The starting design was a 118-residue nanobody (VHH) directed at a PqqD family protein from Lachnospiraceae. It could not be placed on the target with confidence, so its contacts were unknown. All structures and binding effects described here were computed, and none should be taken as an experimental result.

Target sequence: MKQNPDLILREIYGKNILMPIRYNEASNDPIYFNEVAALIWKLSDEAKDPTDLLNAVCRSYNLKTGSAEAAAVEGFINQLLESKLILAE

Starting nanobody: QVQLQESGGGLVQAGGSLRLSCTTSGFTISLYSLSWFRQAPGEEREFVGRIWSDGRSTRYADSVKGRFTISRDNAKNTFYLQMNSLKTEDTAVYYCAAQKYFSLDLYWGQGTQVTVSS

Computed backbone of the complex, before any changes:
Amino acid sequence: MKQNPDLILREIYGKNILMPIRYNEASNDPIYFNEVAALIWKLSDEAKDPTDLLNAVCRSYNLKTGSAEAAAVEGFINQLLESKLILAE
Amino acid sequence: QVQLQESGGGLVQAGGSLRLSCTTSGFTISLYSLSWFRQAPGEEREFVGRIWSDGRSTRYADSVKGRFTISRDNAKNTFYLQMNSLKTEDTAVYYCAAQKYFSLDLYWGQGTQVTVSS
């Protein structure tokens, strides 16, 4: 899987902001990521598939399978895929 | 301001069926993925299933796959858990939860007790 190549995650004034690389693409509002969301975005470019990404994040934060925290991470990853912010290959 | 309230819990015999409802307020339900969790005494809260905002994409824990079905009615701000072929192992407090797009936060309901007797 990979990050959408039209988007870039930038740190501006201590905030992580996902935005279009070309500023004239007006279809998406900027999206603010907290530290955990930013890590998920970063790891998505290295992951083989959504399950691999979920496992990588769970290892980083010592999250148990089936926990509320792991489910929230899974939900976030699927939202990124559904919205095409990250792409399955 | 975001509120979820479960209903429909109760006592049911093994092999029976029960339908839980989760009524929501204070947000636009179509922008959220909605999940069910459960917690048996002495255990951690565990994932049961999720339905995404498109109303079609679902995921279930292996322990309930084929027996439980999640659905949503955005017009009524409500989503449901249909539980069939109930087992005594399904006895737990059931919680609904909502997750806003691009957020790691979950908003929780108060829980409803389901008790499956043999």
């Amino acid at each position: 899987m990979k990050q959408n190549p039209d988007l870039i995650l930038r740190e501006i004034y201590g905030k992580n902001i996902l935005m279009p690389i070309r500023y004239n693409e007006a279809s998406n509002d900027p999206i603010y990521f907290n530290e955990v969301a930013a890590l998920i975005w970063k790891l998505s470019d290295e992951a083989k598939d959504p399950t691999d990404l979920l496992n990588a994040v769970c290892r980083s934060y010592n999250l148990k399978t089936g926990s509320a925290e792991a489910a929230a991470v899974e939900g976030f990853i699927n939202q990124l895929l559904e919205s095409k912010l990250i792409l399955a290959e | 301001q975001v509120q979820l309230q479960e209903s429909g819990g109760g006592l049911v015999q093994a092999g029976g069926s029960l339908r839980l409802s989760c009524t929501t307020s204070g947000f636009t339900i179509s922008l959220y993925s909605l999940s069910w969790f459960r917690q048996a005494p002495g255990e951690e809260r565990e994932f049961v299933g999720r339905i995404w905002s498109d109303g079609r994409s679902t995921r279930y824990a292996d322990s309930v796959k084929g027996r439980f079905t999640i659905s949503r009615d955005n017009a009524k701000n409500t989503f449901y858990l249909q539980m069939n072929s109930l087992k005594t192992e399904d006895t737990a407090v059931y919680y609904c939860a909502a997750q806003k797009y691009f957020s790691l936060d979950l908003y929780w309901g108060q829980g409803t007790q389901v008790t499956v007797s043999s």

Numbering runs sequentially along each chain and follows no antibody scheme. All edits were made in the binder's three binding loops, CDR1 to CDR3.

## Trial 1: position 52

Serine in place of Trp52 exchanged a large CDR2 ring for a small hydroxyl side chain. Predicted affinity was lower than for the starting design. The variant also lacked a reliable pose, so no contact explained the loss.

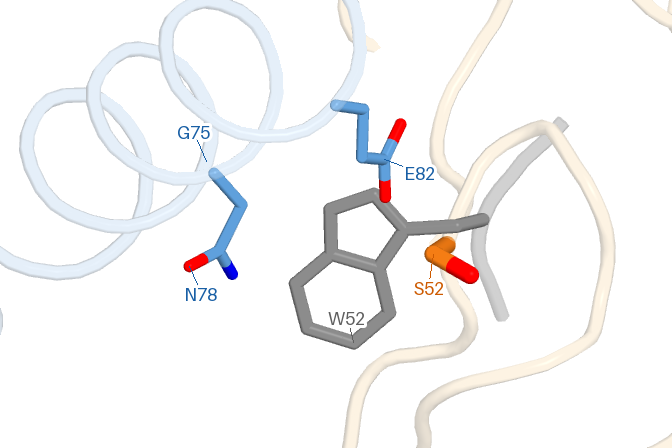
Serine in place of Trp52, with the old side chain gray, the new one orange, and target Gly75, Asn78 and Glu82 blue. Dashes in these pictures mark polar contacts in a single prediction; the description keeps to bonds found in a majority of the models.

## Trial 2: positions 59 and 102

Lysine in place of Arg59 kept a positive charge in CDR2, while valine in place of Phe102 shrank a hydrophobic CDR3 side chain. The pair was predicted to impair binding. Placement stayed uncertain, and neither edit could be singled out.

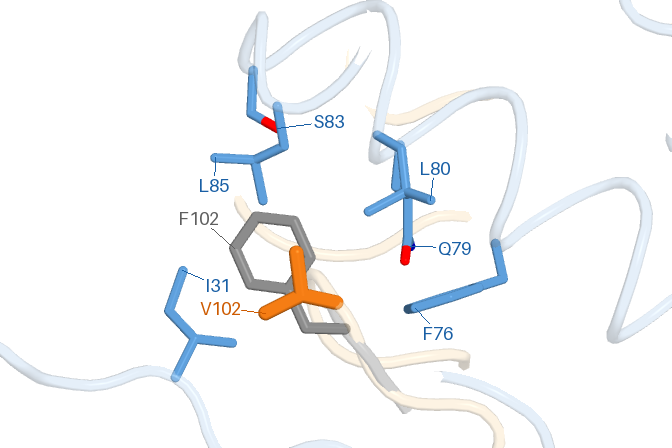
Valine in place of Phe102, with target Ile31, Gln79, Leu80 and Leu85.

## Trial 3: position 103

Leucine in place of Ser103 made a small polar CDR3 residue larger and nonpolar. This was expected to hurt binding, though without a dependable pose the cause was unclear.

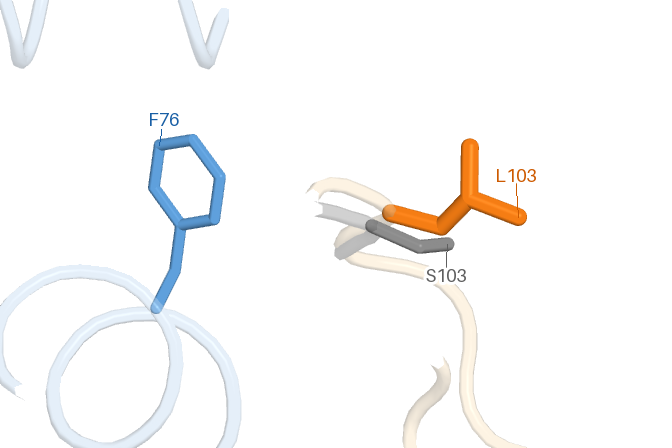
Leucine in place of Ser103, with target Phe76.

## Trial 4: positions 101, 103 and 106

CDR3 received phenylalanine in place of Tyr101, asparagine in place of Ser103 and valine in place of Leu106. Removing a hydroxyl, introducing an amide and shortening a nonpolar side chain were together predicted to destabilize the complex. No clear interface emerged.

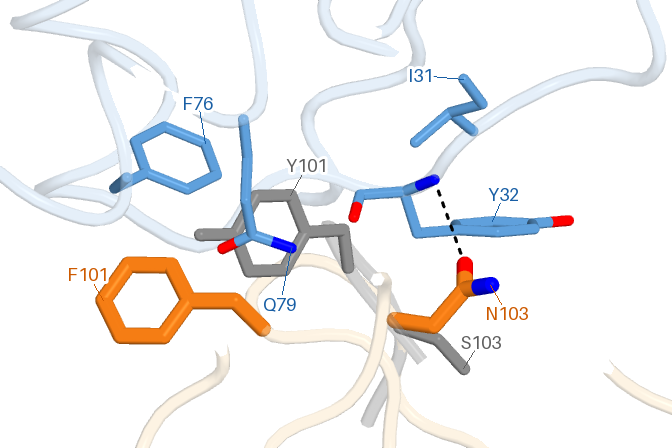
Phenylalanine in place of Tyr101 and asparagine in place of Ser103, with target Ile31, Tyr32, Phe76 and Gln79 and the old binder overlaid on the new pose.

## Trial 5: positions 59, 99 and 102

Tyrosine in place of Arg59 removed a CDR2 charge, while asparagine in place of Gln99 and valine in place of Phe102 trimmed CDR3 side chains. Predicted affinity was lower, and the binder's position remained unresolved.

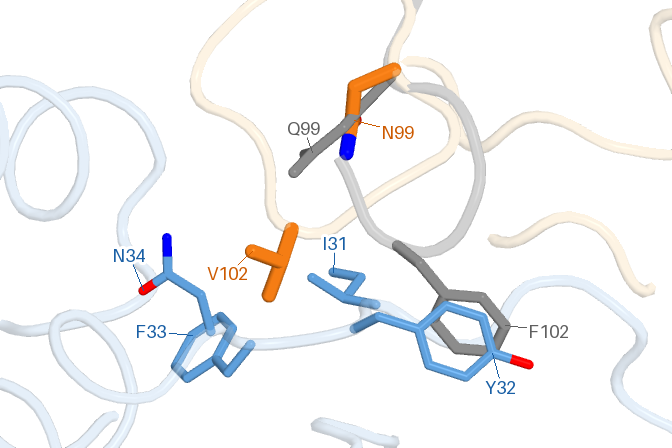
Valine in place of Phe102 and asparagine in place of Gln99, with target Ile31 to Asn34 and the old binder overlaid on the new pose.

## Trial 6: positions 59 and 99

Leucine in place of Arg59 made that CDR2 site nonpolar, and tyrosine in place of Gln99 added a ring to CDR3. The combination was predicted to impair binding, with no trustworthy contacts to show why.

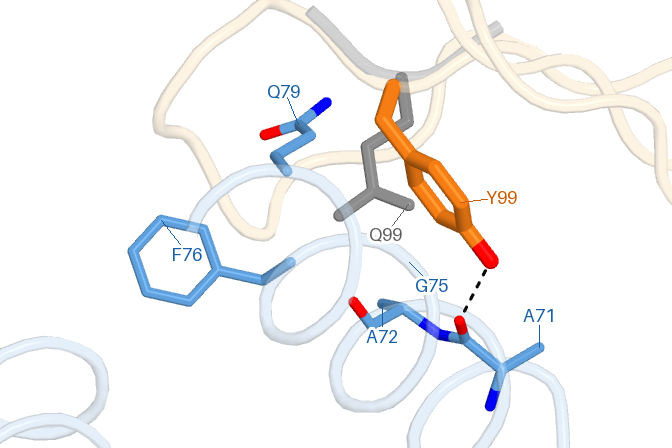
Tyrosine in place of Gln99, with target Ala72, Gly75 and Phe76.

## Trial 7: positions 50, 54 and 106

Serine in place of Arg50 and leucine in place of Asp54 removed opposite charges from CDR2, while arginine in place of Leu106 added a charge to CDR3. These edits were expected to hurt binding. The pose was again too uncertain to interpret.

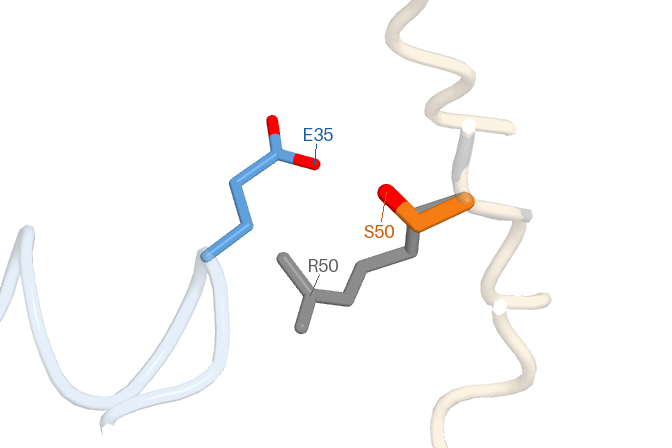
Serine in place of Arg50, with target Glu35 and the old binder overlaid on the new pose.

## Trial 8: positions 50 and 103

Histidine in place of Arg50 and arginine in place of Ser103 effectively moved a positive charge from CDR2 to CDR3. This was predicted to destabilize the complex and gave no settled pose. The starting design remained the best design so far.

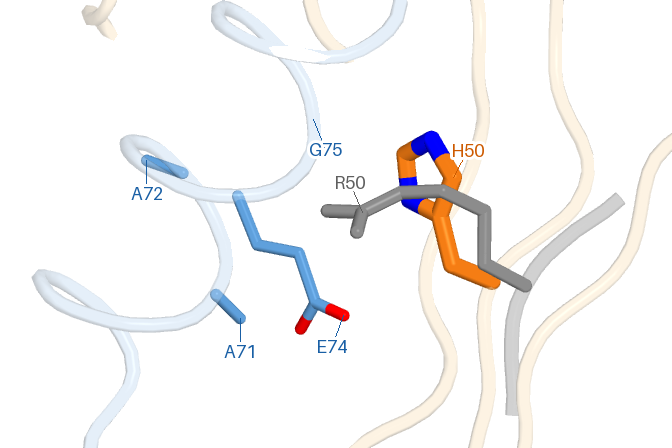
Histidine in place of Arg50, with target Ala71, Glu74 and Gly75.

## Trial 9: positions 29, 52 and 54

Proline in place of Ile29 in CDR1 accompanied serine in place of both Trp52 and Asp54 in CDR2. Predicted affinity was higher, and all three edits were carried forward.

The binder now took a defined position. Its Ser52 grazed target Glu82, while Pro29 and Ser54 made no consistent contact. Proline may have stiffened CDR1, and losing aspartate may have eased repulsion from Glu82. No edit could be credited individually, and since Ser52 alone had fared worse in trial 1, at least one of the others probably mattered.

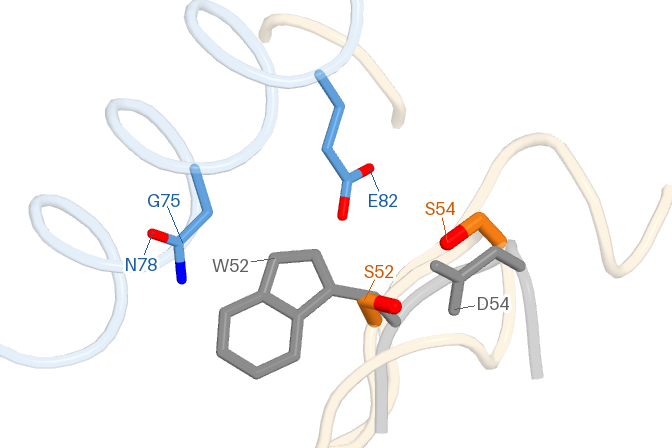
Serine in place of both Trp52 and Asp54, with target Gly75, Asn78 and Glu82.

## Trial 10: positions 54, 102 and 106

The edits were threonine in place of Ser54, histidine in place of Phe102 and arginine in place of Leu106. Ser54 had no regular partner. Phe102 had rested against target Ile31, Gln79, Leu80, Ser83 and Leu85, and Leu106 against target Ala68 and Ala72.

Predicted affinity was far lower than for the best design so far, and the defined pose was lost. A long charged side chain plausibly suited the alanine patch poorly, although this trial did not isolate that edit.

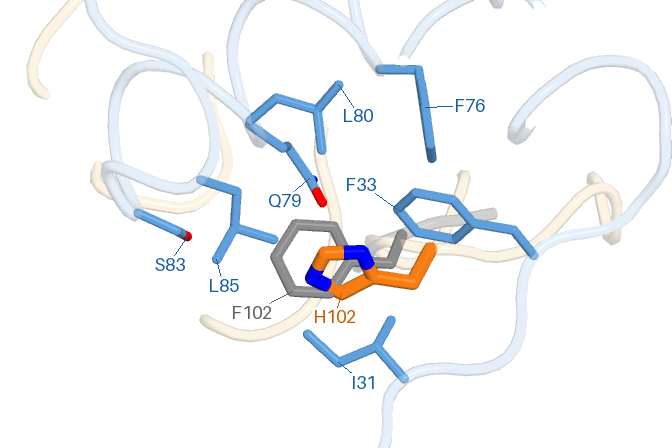
Histidine in place of Phe102, with target Ile31, Gln79, Ser83 and Leu85 and the variant overlaid on the earlier design's pose.

## Trial 11: positions 50, 53 and 104

This variant carried asparagine in place of Arg50, arginine in place of Ser53 and histidine in place of Leu104. Arg50 had formed a salt bridge with target Glu74 and a hydrogen bond to the target backbone at Ala71. Ser53 had brushed target Glu82, and Leu104 had nestled among target Val36, Ala37, Ile40, Val73 and Phe76.

The set was predicted to destabilize the complex severely, leaving no reliable pose. Losing the charge pair or putting a polar ring into a hydrophobic pocket could each have contributed.

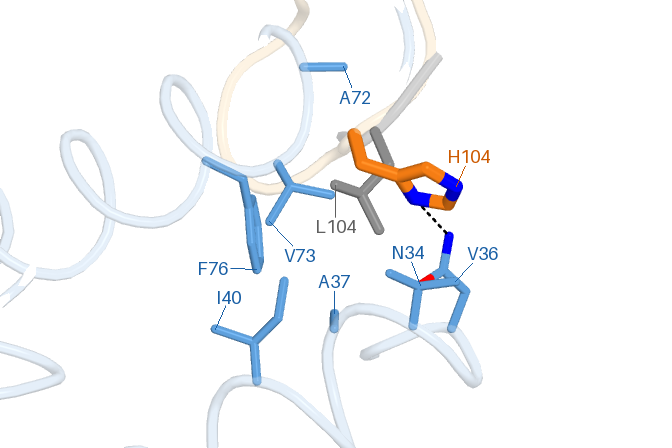
Histidine in place of Leu104, with target Val36, Ala37, Ile40, Val73 and Phe76.

## Trial 12: position 99

Leucine in place of Gln99 replaced a CDR3 residue that lay against target Ala72 and hydrogen-bonded to its backbone. This single edit was predicted to impair binding greatly, and placement became uncertain. Leucine is similar in size but has no amide, which suggested that the hydrogen bond mattered.

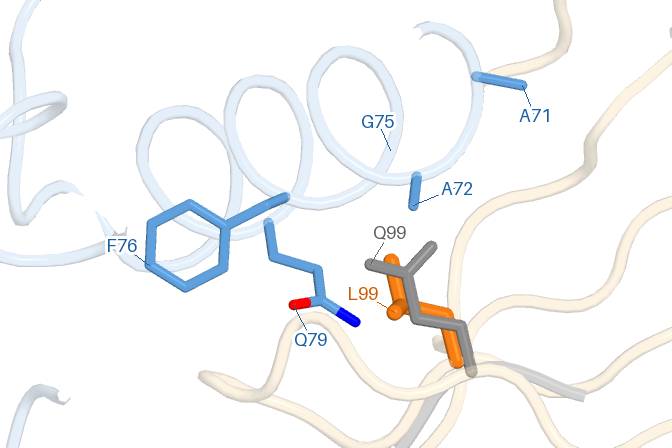
Leucine in place of Gln99, with target Ala71, Ala72 and Gly75.

## Trial 13: position 59

Histidine in place of Arg59 altered the other CDR2 residue that formed a salt bridge with target Glu74. Predicted affinity was much lower, and the binder no longer had a clear position. Histidine, being shorter and mostly uncharged at neutral pH, probably could not maintain the bridge.

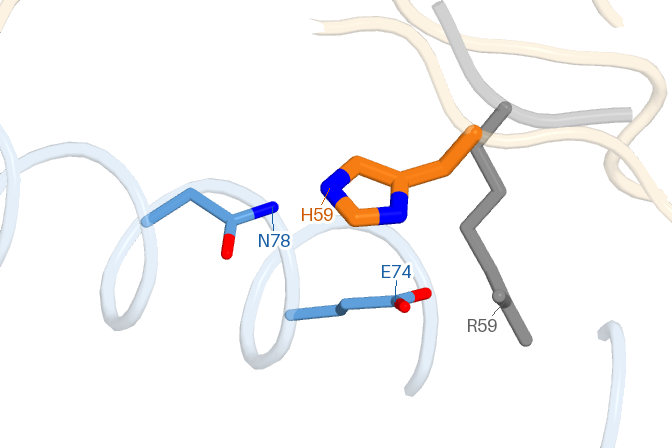
Histidine in place of Arg59, with target Glu74 and Asn78.

## Trial 14: position 52

Alanine in place of Ser52 removed the hydroxyl from a residue in marginal contact with target Glu82. Predicted affinity was essentially unchanged, and serine was kept. Alanine made the same light contact, so the hydroxyl apparently contributed little in this design.

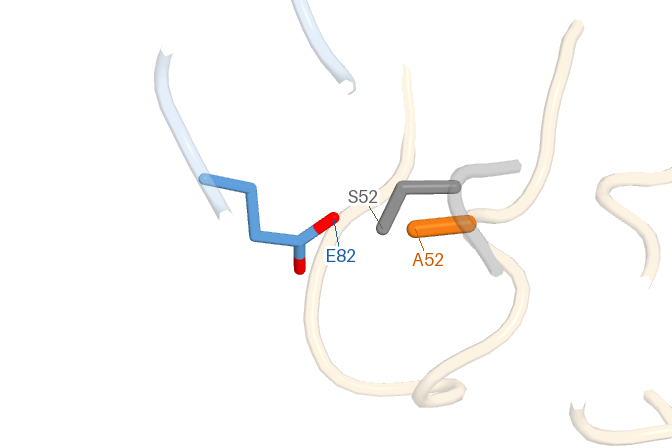
Alanine in place of Ser52, with target Glu82.

## Trial 15: position 102

Histidine in place of Phe102 was now tried alone. The phenylalanine had contacted target Ile31, Gln79, Leu80, Ser83 and Leu85, with a backbone hydrogen bond to Gln79. The edit was predicted to improve binding greatly and was carried forward.

His102 lost the Leu80 contact but kept those with Ile31, Gln79 and Leu85, including the backbone bond, and gained a hydrogen bond to Ser83. A polar ring seemed to suit this partly polar site, offering both a flat surface and a partner for the hydroxyl. The loss in trial 10 therefore probably involved the accompanying edits.

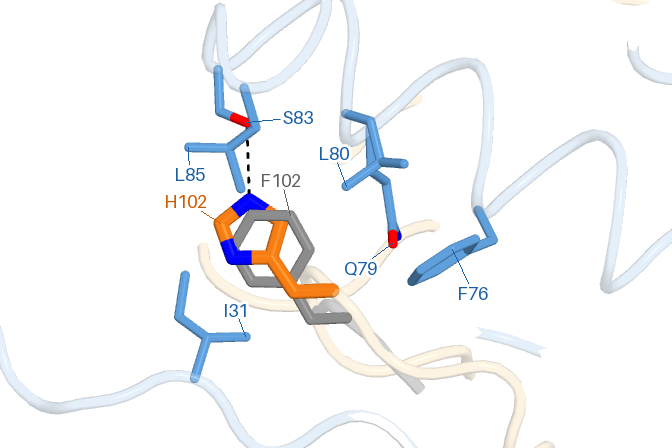
Histidine in place of Phe102, with target Ile31, Gln79, Leu80, Ser83 and Leu85.

## Trial 16: positions 58 and 101

Isoleucine in place of Thr58 was paired with asparagine in place of Tyr101. Thr58 in CDR2 had no lasting target contact, whereas Tyr101 in CDR3 had leaned on target Gln79 and Ser83. The pair was predicted to stabilize the complex, and both edits were kept.

Ile58 still had no steady partner, and Asn101 touched only Gln79. Elsewhere, binder Ser52 and Ser53 gained hydrogen bonds to target Glu82 and Gln79, respectively, while binder Gln99 lost contact with target Gly75. The smaller residue at 101 may have let CDR2 settle against the target helix, but the two edits were not tested separately.

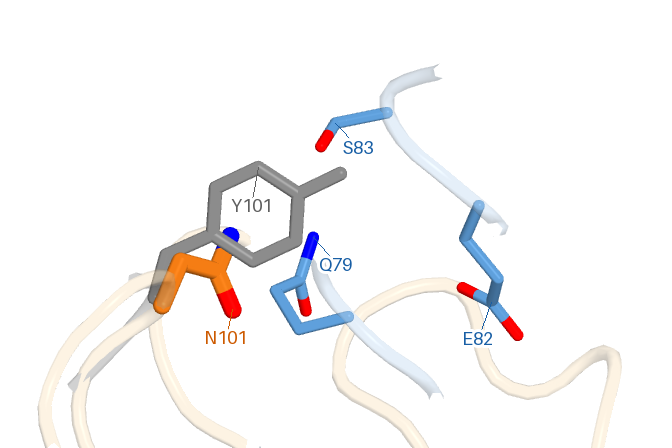
Asparagine in place of Tyr101, with target Gln79, Glu82 and Ser83.

## Trial 17: positions 52, 101 and 104

The edits were lysine in place of Ser52, threonine in place of Asn101 and phenylalanine in place of Leu104. Ser52 had hydrogen-bonded to target Glu82, Asn101 had touched target Gln79, and Leu104 had occupied the hydrophobic pocket.

Together they were expected to hurt binding badly, and no dependable pose remained. Phenylalanine may have overfilled the pocket, or lysine may have crowded CDR2 despite the nearby negative charge.

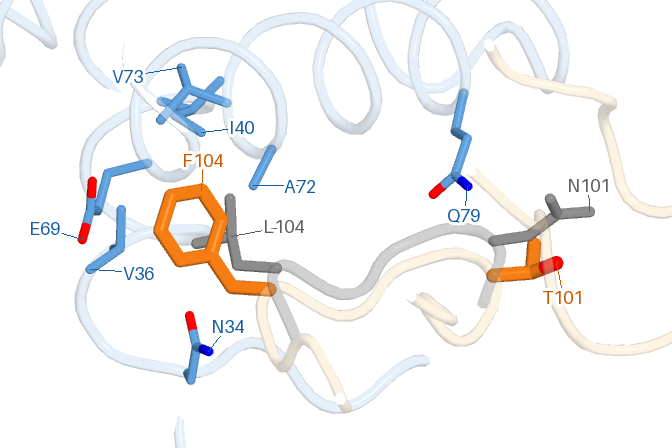
Phenylalanine in place of Leu104 and threonine in place of Asn101, with target Val36, Ile40, Val73 and Gln79.

## The resulting design and its interface

The best design overall came from trial 16, with a confidently modelled interface and far higher predicted affinity than the start. Its retained edits gave it Pro29, Ser52, Ser54, Ile58, Asn101 and His102.

Final nanobody: QVQLQESGGGLVQAGGSLRLSCTTSGFTPSLYSLSWFRQAPGEEREFVGRISSSGRSIRYADSVKGRFTISRDNAKNTFYLQMNSLKTEDTAVYYCAAQKNHSLDLYWGQGTQVTVSS

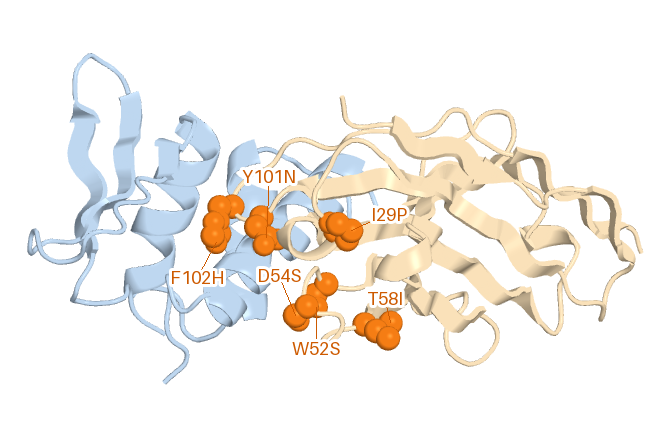
The whole final complex, with the target pale blue, the binder pale orange, and side chains that differ from the start as orange spheres.

The predictions favored a binder that combined hydrophobic packing with polar contacts along the target helix spanning Ala71 to Ser83. Binder Leu104 filled the pocket of target Val36, Ala37, Ile40, Val73 and Phe76. Binder Leu106 and framework residues Phe37, Phe47 and Trp108 covered the patch of target Ala68, Ala71 and Ala72, with Phe47 also making a backbone hydrogen bond to target Gly66.

The favored polar residues were arginines at binder positions 50 and 59 facing target Glu74, glutamine at 99 bonded to the backbone of target Ala72, and histidine at 102 bonded to target Ser83. Small serines at 52 to 54 and a compact asparagine at 101 met the target around Gln79 and Glu82.

The predictions argued most directly against replacing the charge at binder position 59 or the amide at 99. With less certainty, because those edits came in groups, they also disfavored losing Arg50, placing a ring at 104, and introducing long positive side chains at 52, 53 or 106.